The target is the heterocyst frequency control protein PatD from Spirulina subsalsa.

Target sequence: MSSSPYRDGSEQFLKALITLKESIELTDPDFKQVHLHYHQLQTIVQENLSLEKLEAENLAIAPRQQSLLTEIHRTLRLLQTDVLFLQASRQKATFSQRLVLCRQRIDQLQQFCQQFLNSSP

Starting nanobody, numbered sequentially along the chain: QVQLVESGGGSVQAGGSLRLSCAASGSTSSINNMAWFRQAPGKGREGVAVIIGETIYSDAVKGRFTISQDNAKNTLYLQMNSLKPEDTAMYYCAALRVEYYGGSTRGVLTIGYWGQGTQVTVSS

Modelled complex:
Amino acid sequence: MSSSPYRDGSEQFLKALITLKESIELTDPDFKQVHLHYHQLQTIVQENLSLEKLEAENLAIAPRQQSLLTEIHRTLRLLQTDVLFLQASRQKATFSQRLVLCRQRIDQLQQFCQQFLNSSP
Amino acid sequence: QVQLVESGGGSVQAGGSLRLSCAASGSTSSINNMAWFRQAPGKGREGVAVIIGETIYSDAVKGRFTISQDNAKNTLYLQMNSLKPEDTAMYYCAALRVEYYGGSTRGVLTIGYWGQGTQVTVSS
């Protein structure tokens, strides 16, 4: 018996989401660091939280877990766009609006990932 | 170096349609991802639509605008339907660049190049 790679990967993903969230909430975010933290999320998902990877390891994934995985992948792609739009903002008011959107996406990812963990056997 | 030239802007009544084009030239061999941004008077620049393996739209334009790309012509398009006065803005195309960190083969998208913009004005 061994711990599931998606359980360990989910915990890594949750930690990485906190790190990204903190980096965009700095008064003057360093977008080099923001991109590195987003890249960390992509890597964790590809290596631990993809249907392709789980199917290659012959892991049985329940339909609700499959739906949550799909939501995580989709919302992560939306977050990439939100970070891109945040970086492109040139006025404080626009930046603040986009920061709210980024926080909302990160919160959504946290919720989906926690639900995925709670649904695991 | 990449140069981006937008065209197709103009004036239209609410409910009308416009199609924007963005022609890319120069060293375009690694441009796979492109986006449209817009800036209304007195506001900051905001994202409209992006192609990053799939199309993604801002909530303000979802269902009304369609982004598409013709790689053979190095041209990005934005079909804008059901236009509203709040769509009035200078529209910019952007070419995205993939930046790699560490030894990773997967990168993060950043904005590499901007166009000069094309004006869209929607009257009520």

All structures and outcomes here are computed rather than measured, with each effect resting on how a structure prediction model scored the interface.

The first mutant combined I56L in the nanobody's CDR2 with Y101I in CDR3. The starting design had no reliable placement on PatD, so neither old residue had known contacts. The mutant was inferior by the score. It also lacked a reliable placement, leaving no structural explanation, and the start remained the best design so far.

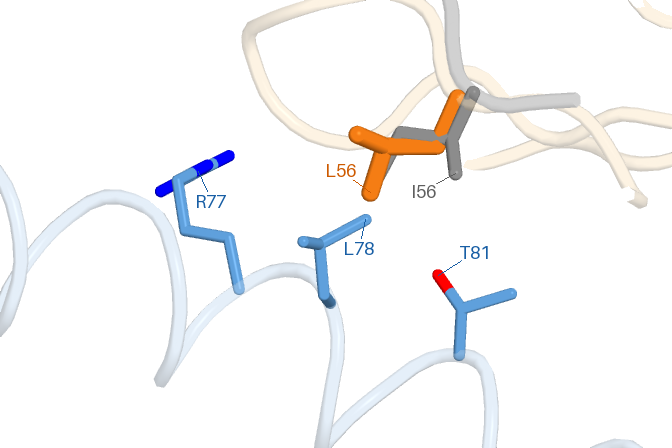
I56L near target R77, L78 and T81, with the old side chain in gray, the new one in orange and target residues in blue. The close-ups each come from a single predicted structure, whose polar contacts are dashed; the description keeps to bonds found in a majority of the models.

The next mutant paired Y101I with I56V and added a positive charge in CDR3 through T110K, all at positions without established contacts. Predicted affinity was lower than for the start. The binding mode stayed uncertain, and the swaps were dropped.

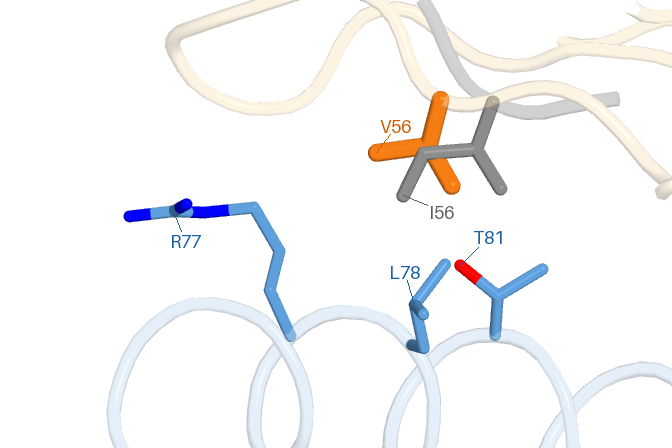
I56V beside target R77, L78 and T81.

G107E and T110S put an acid in place of a CDR3 glycine and removed a methyl group nearby. Again, the old residues had no known partners. The pair was predicted to weaken binding and was set aside, with no dependable pose to show why.

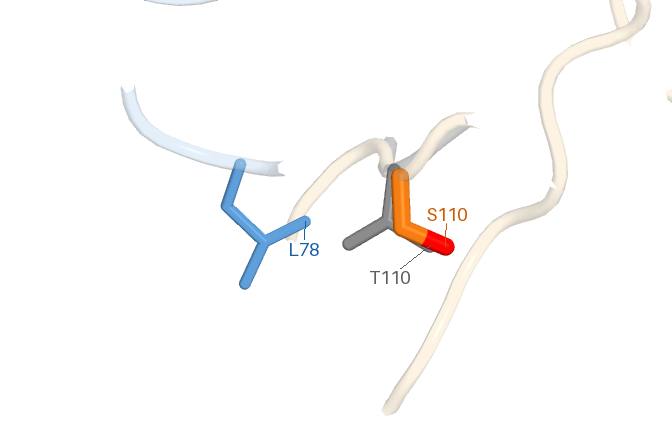
T110S near target L78, with the old binder laid onto the new pose.

I56A, Y101L and T110S shrank three side chains of the still unplaced starting design. By the score, this mutant was inferior too. The smaller residues brought no settled interface, so the start was retained.

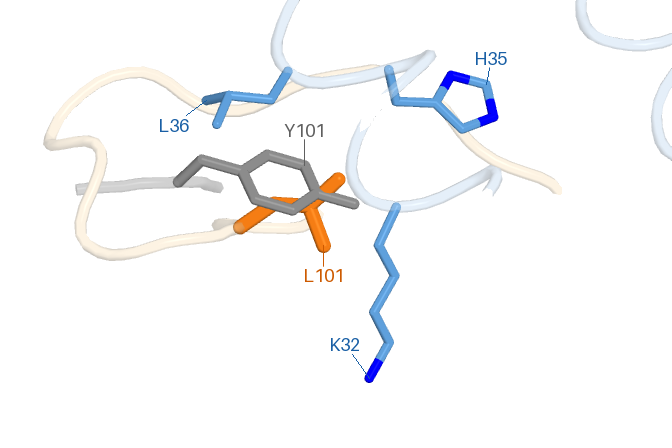
Y101L with target K32, H35 and L36.

I52S and I56Q made two CDR2 isoleucines polar, neither having had an assignable contact. Predicted affinity was far higher, and this became the best design so far. The nanobody now had a credible pose, in which Q56 rested against target L78 and T81 and hydrogen-bonded to T81, while S52 had no consistent partner. Glutamine can both pack and hydrogen-bond, which suits a leucine beside a threonine. Alternatively, the small serine may have made room for CDR2 to approach, and this mutant could not separate the two effects.

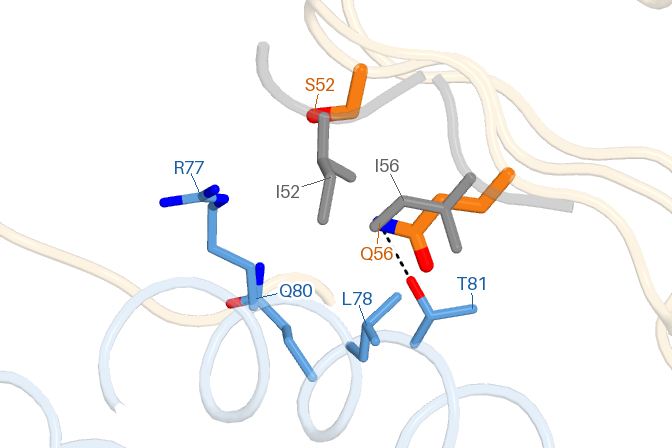
I56Q and I52S with target R77, L78, Q80 and T81.

Y101T, S104I and V108F altered three CDR3 contacts. Y101 had lain against target H35, L36 and H39, S104 had touched and hydrogen-bonded to H39, and V108 had nestled against H35, Y38 and H39. Together the swaps were predicted to weaken binding greatly and were discarded. The pose became uncertain. Losing an aromatic ring and a hydroxyl while enlarging the valine plausibly spoiled the fit to this histidine-rich helix.

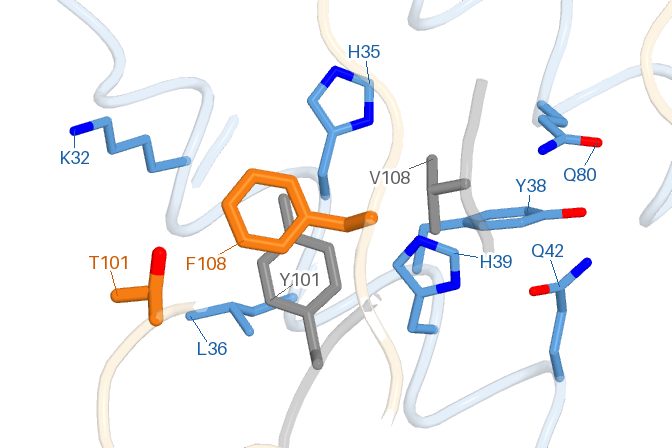
V108F and Y101T among target K32, H35, L36, Y38, H39, Q42 and Q80.

N33G in CDR1 and T105Y in CDR3 changed residues that had no lasting contact with PatD. The mutant proved far inferior by the score and was not kept. It had no trustworthy pose, a loss the old contacts did not explain, although a flexible glycine or a bulky tyrosine could have altered the loops' shapes.

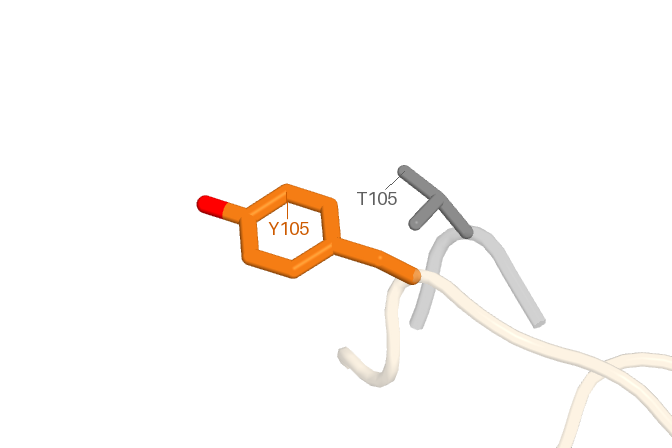
T105Y, with no target residue close enough to be drawn.

S58D in CDR2 and G112A in CDR3 also replaced residues without a regular target partner. Predicted affinity rose, and both swaps entered the best design so far. D58 formed a salt bridge with target R98, which also gained a hydrogen bond to the backbone of nanobody framework residue G47. A112 still had no stable contact. Pairing an acid with the arginine seemed the likelier cause, though alanine might also have stiffened the base of CDR3.

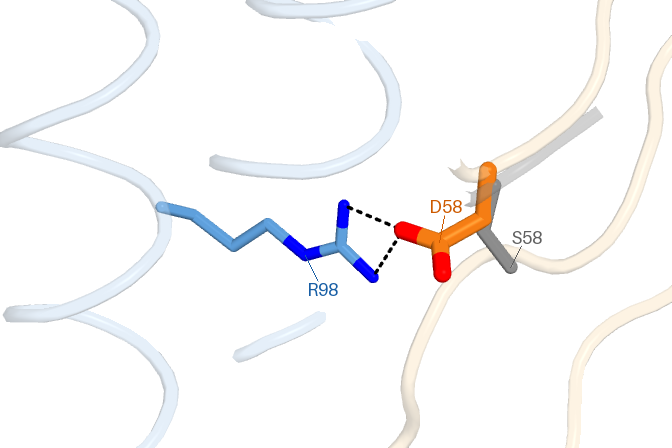
S58D and target R98.

S52I, Q56I and D58S restored the starting CDR2 while leaving A112 in place. S52 had been grazing target R77, Q56 had held its contacts with L78 and T81, and D58 had paired with R98. The reversal was predicted to weaken binding sharply, so the earlier swaps stayed. No reliable pose remained, indicating that A112 alone was insufficient and that the modelled interface depended on at least part of the revised CDR2.

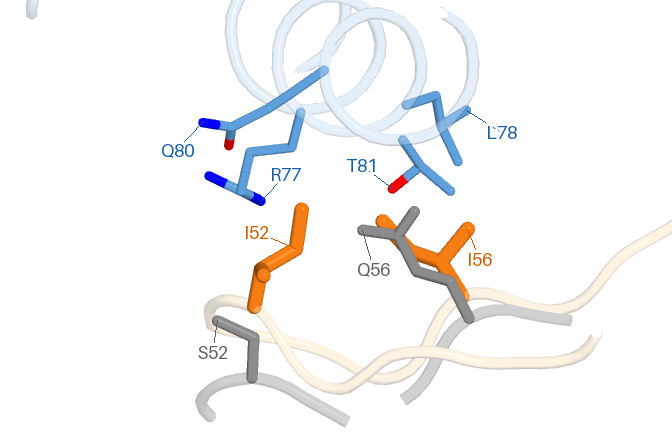
Q56I and S52I with target R77, L78, Q80 and T81.

E54D shortened a CDR2 acid that formed a salt bridge with target R77. It came with E99I and T105S, at CDR3 positions with no persistent contacts. This mutant was superior by the score and took over as the best design so far. D54 kept the salt bridge, I99 brushed target H35, and S105 remained without a partner. Elsewhere, nanobody T110 stopped packing against target H35 and gained a hydrogen bond to Q87, while nanobody S104 lost its hydrogen bond to target H39. These shifts suggested that CDR3 had settled differently, but no single swap could be credited.

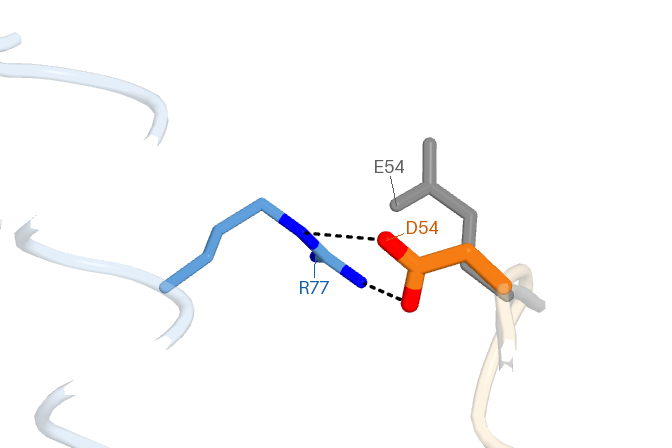
E54D and target R77.

D54L, V108T and L109S were then made together. D54 had paired with target R77, V108 had fitted against H35, Y38 and H39, and L109 had leaned on Q80 while hydrogen-bonding to it through the backbone. Predicted affinity fell steeply, and the mutant was rejected. Its placement was no longer dependable. Leucine cannot form a salt bridge, and the two hydroxyl-bearing residues offered less nonpolar surface, so either kind of loss could have contributed.

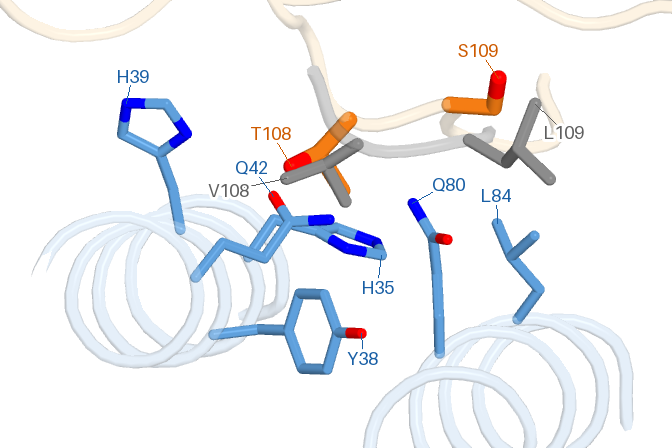
V108T and L109S with target H35, Y38, H39, Q42, Q80 and L84.

L96I and V108S changed the CDR3 leucine that touched target L84 and the valine that met H35, Y38 and H39. The result was far inferior by the score and was not carried forward. A pose survived, with I96 still against L84. S108 touched target H35 and hydrogen-bonded to its backbone, but no longer packed against Y38 or H39. Nanobody G107 gained a backbone hydrogen bond to target Q80 and nanobody L109 reached target L84, while nanobody I111 lost target A88. The new bonds apparently failed to repay the lost packing, which pointed toward V108S, although isoleucine's different branching could also have mattered.

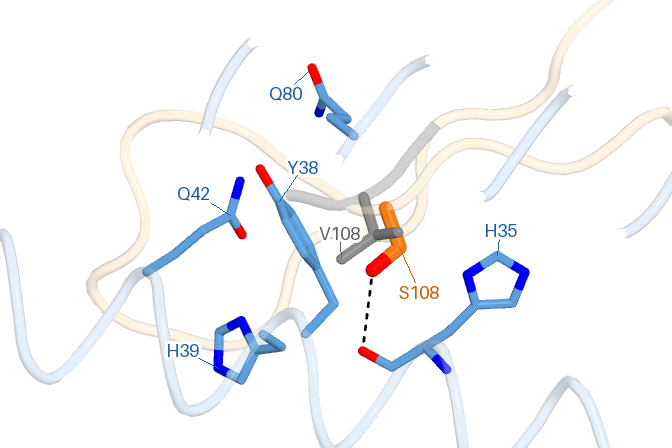
V108S among target H35, Y38, H39, Q42 and Q80.

I99S and G107A replaced an isoleucine that only skimmed target H35 and a glycine whose backbone hydrogen-bonded to target Q42. Predicted affinity was much lower, and neither swap was adopted. The model could no longer place the nanobody with confidence. Glycine may permit a backbone shape or close approach that even a methyl group hinders, or I99 may have supported the loop more than its faint contact implied.

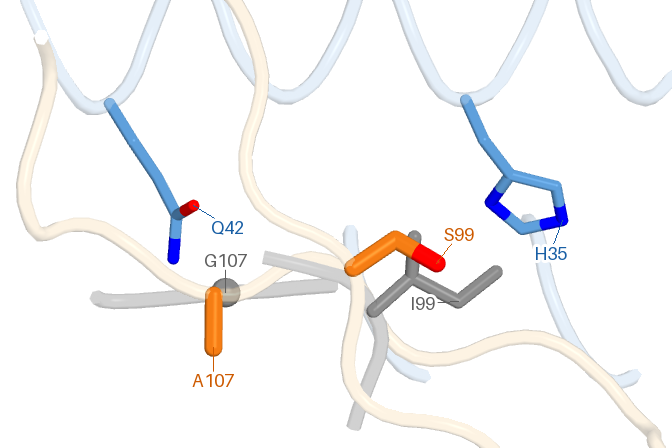
G107A and I99S with target H35 and Q42.

S104T and S105A were modest CDR3 changes, at one serine in marginal contact with target H39 and another with no steady partner. The score was essentially unchanged, and the best design so far stood. T104 lightly touched target Q46 and E47, and A105 packed against target Q42. This stretch appeared to tolerate small side chains without profiting from the new contacts.

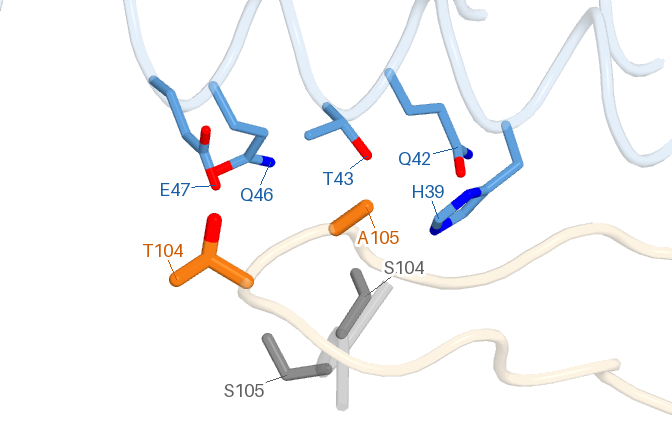
S105A and S104T with target H39, Q42, T43, Q46 and E47, the old binder laid onto the new pose.

D54E and Q56I returned two CDR2 positions to their starting residues. D54 had formed the salt bridge with target R77, and Q56 had packed against L78 and T81 with a hydrogen bond to T81. Predicted affinity stayed about level, so D54 and Q56 were retained. E54 preserved the salt bridge and also packed against R77, while I56 kept the packing without the hydrogen bond. Unless the swaps offset each other, either acid served and that bond was dispensable. In hindsight, this hinted that I52S had mattered more than I56Q, and that the gain accompanying E54D had come from CDR3.

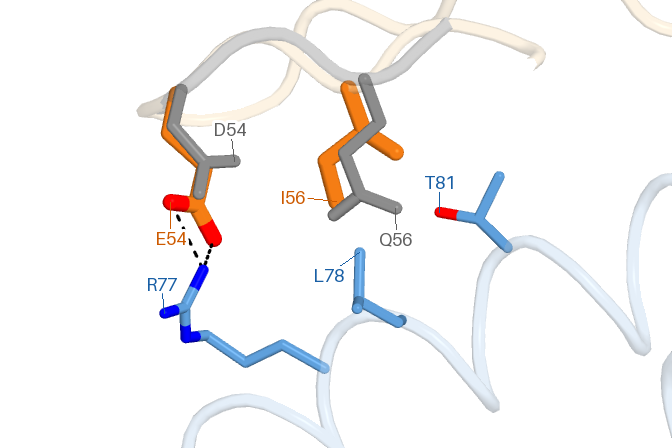
Q56I and D54E with target R77, L78 and T81.

G107F and L109Q altered two CDR3 residues whose backbones hydrogen-bonded to target Q42 and Q80, respectively, with L109 also resting on Q80. They were predicted to weaken binding severely and were abandoned. No convincing pose remained. A phenyl ring may not fit where glycine approached the helix, and glutamine may be a poor substitute for leucine's nonpolar surface.

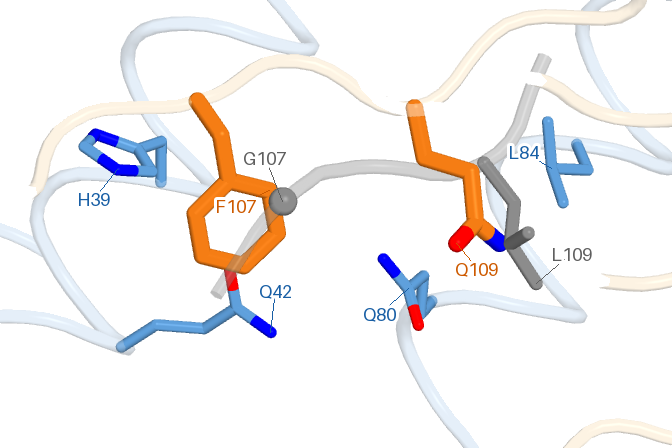
G107F and L109Q with target H39, Q42, Q80 and L84.

The best design overall carried I52S, E54D, I56Q, S58D, E99I, T105S and G112A. It was far superior to the start by the score, with a moderately confident predicted interface.

Final sequence: QVQLVESGGGSVQAGGSLRLSCAASGSTSSINNMAWFRQAPGKGREGVAVISGDTQYDDAVKGRFTISQDNAKNTLYLQMNSLKPEDTAMYYCAALRVIYYGGSSRGVLTIAYWGQGTQVTVSS

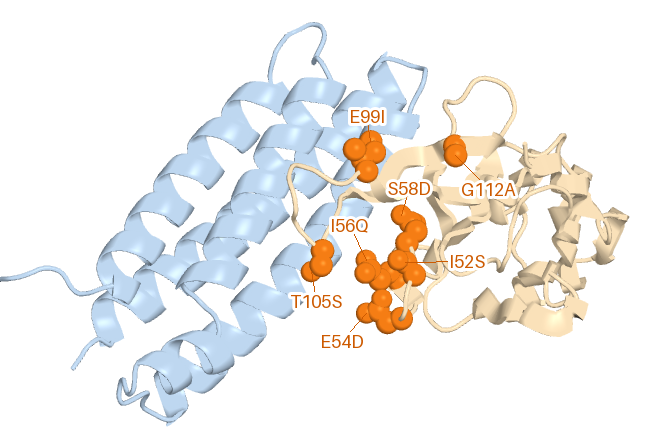
The whole final complex, with the target in pale blue, the binder in pale orange and side chains that differ from the start as orange spheres.

The predictions favor a binder that meets PatD's arginines with acids and covers its helices with well-fitted nonpolar side chains. In CDR2, that means D or E at 54 for target R77, D58 for target R98, and Q or I at 56 against target L78 and T81. They also favor serine over isoleucine at binder position 52, despite its minimal contact.

In CDR3, the favored arrangement sets aromatic Y101 and compact V108 on the target surface formed by H35, L36, Y38 and H39. Binder G107 and L109 make backbone hydrogen bonds to target Q42 and Q80, and binder T110 offers a hydroxyl to target Q87. Binder L96 and I111, joined by V50 and framework F37 and W114, cover the nonpolar target patch of L84, F85 and A88. Small residues suffice at binder positions 104 and 105.

The predictions argue against removing the acids, adding a side chain at binder position 107, replacing Y101, making V108 polar or bulky, or making L109 polar. Since every swap was tested in combination, these cautions are inferences about positions whose individual contributions remain uncertain.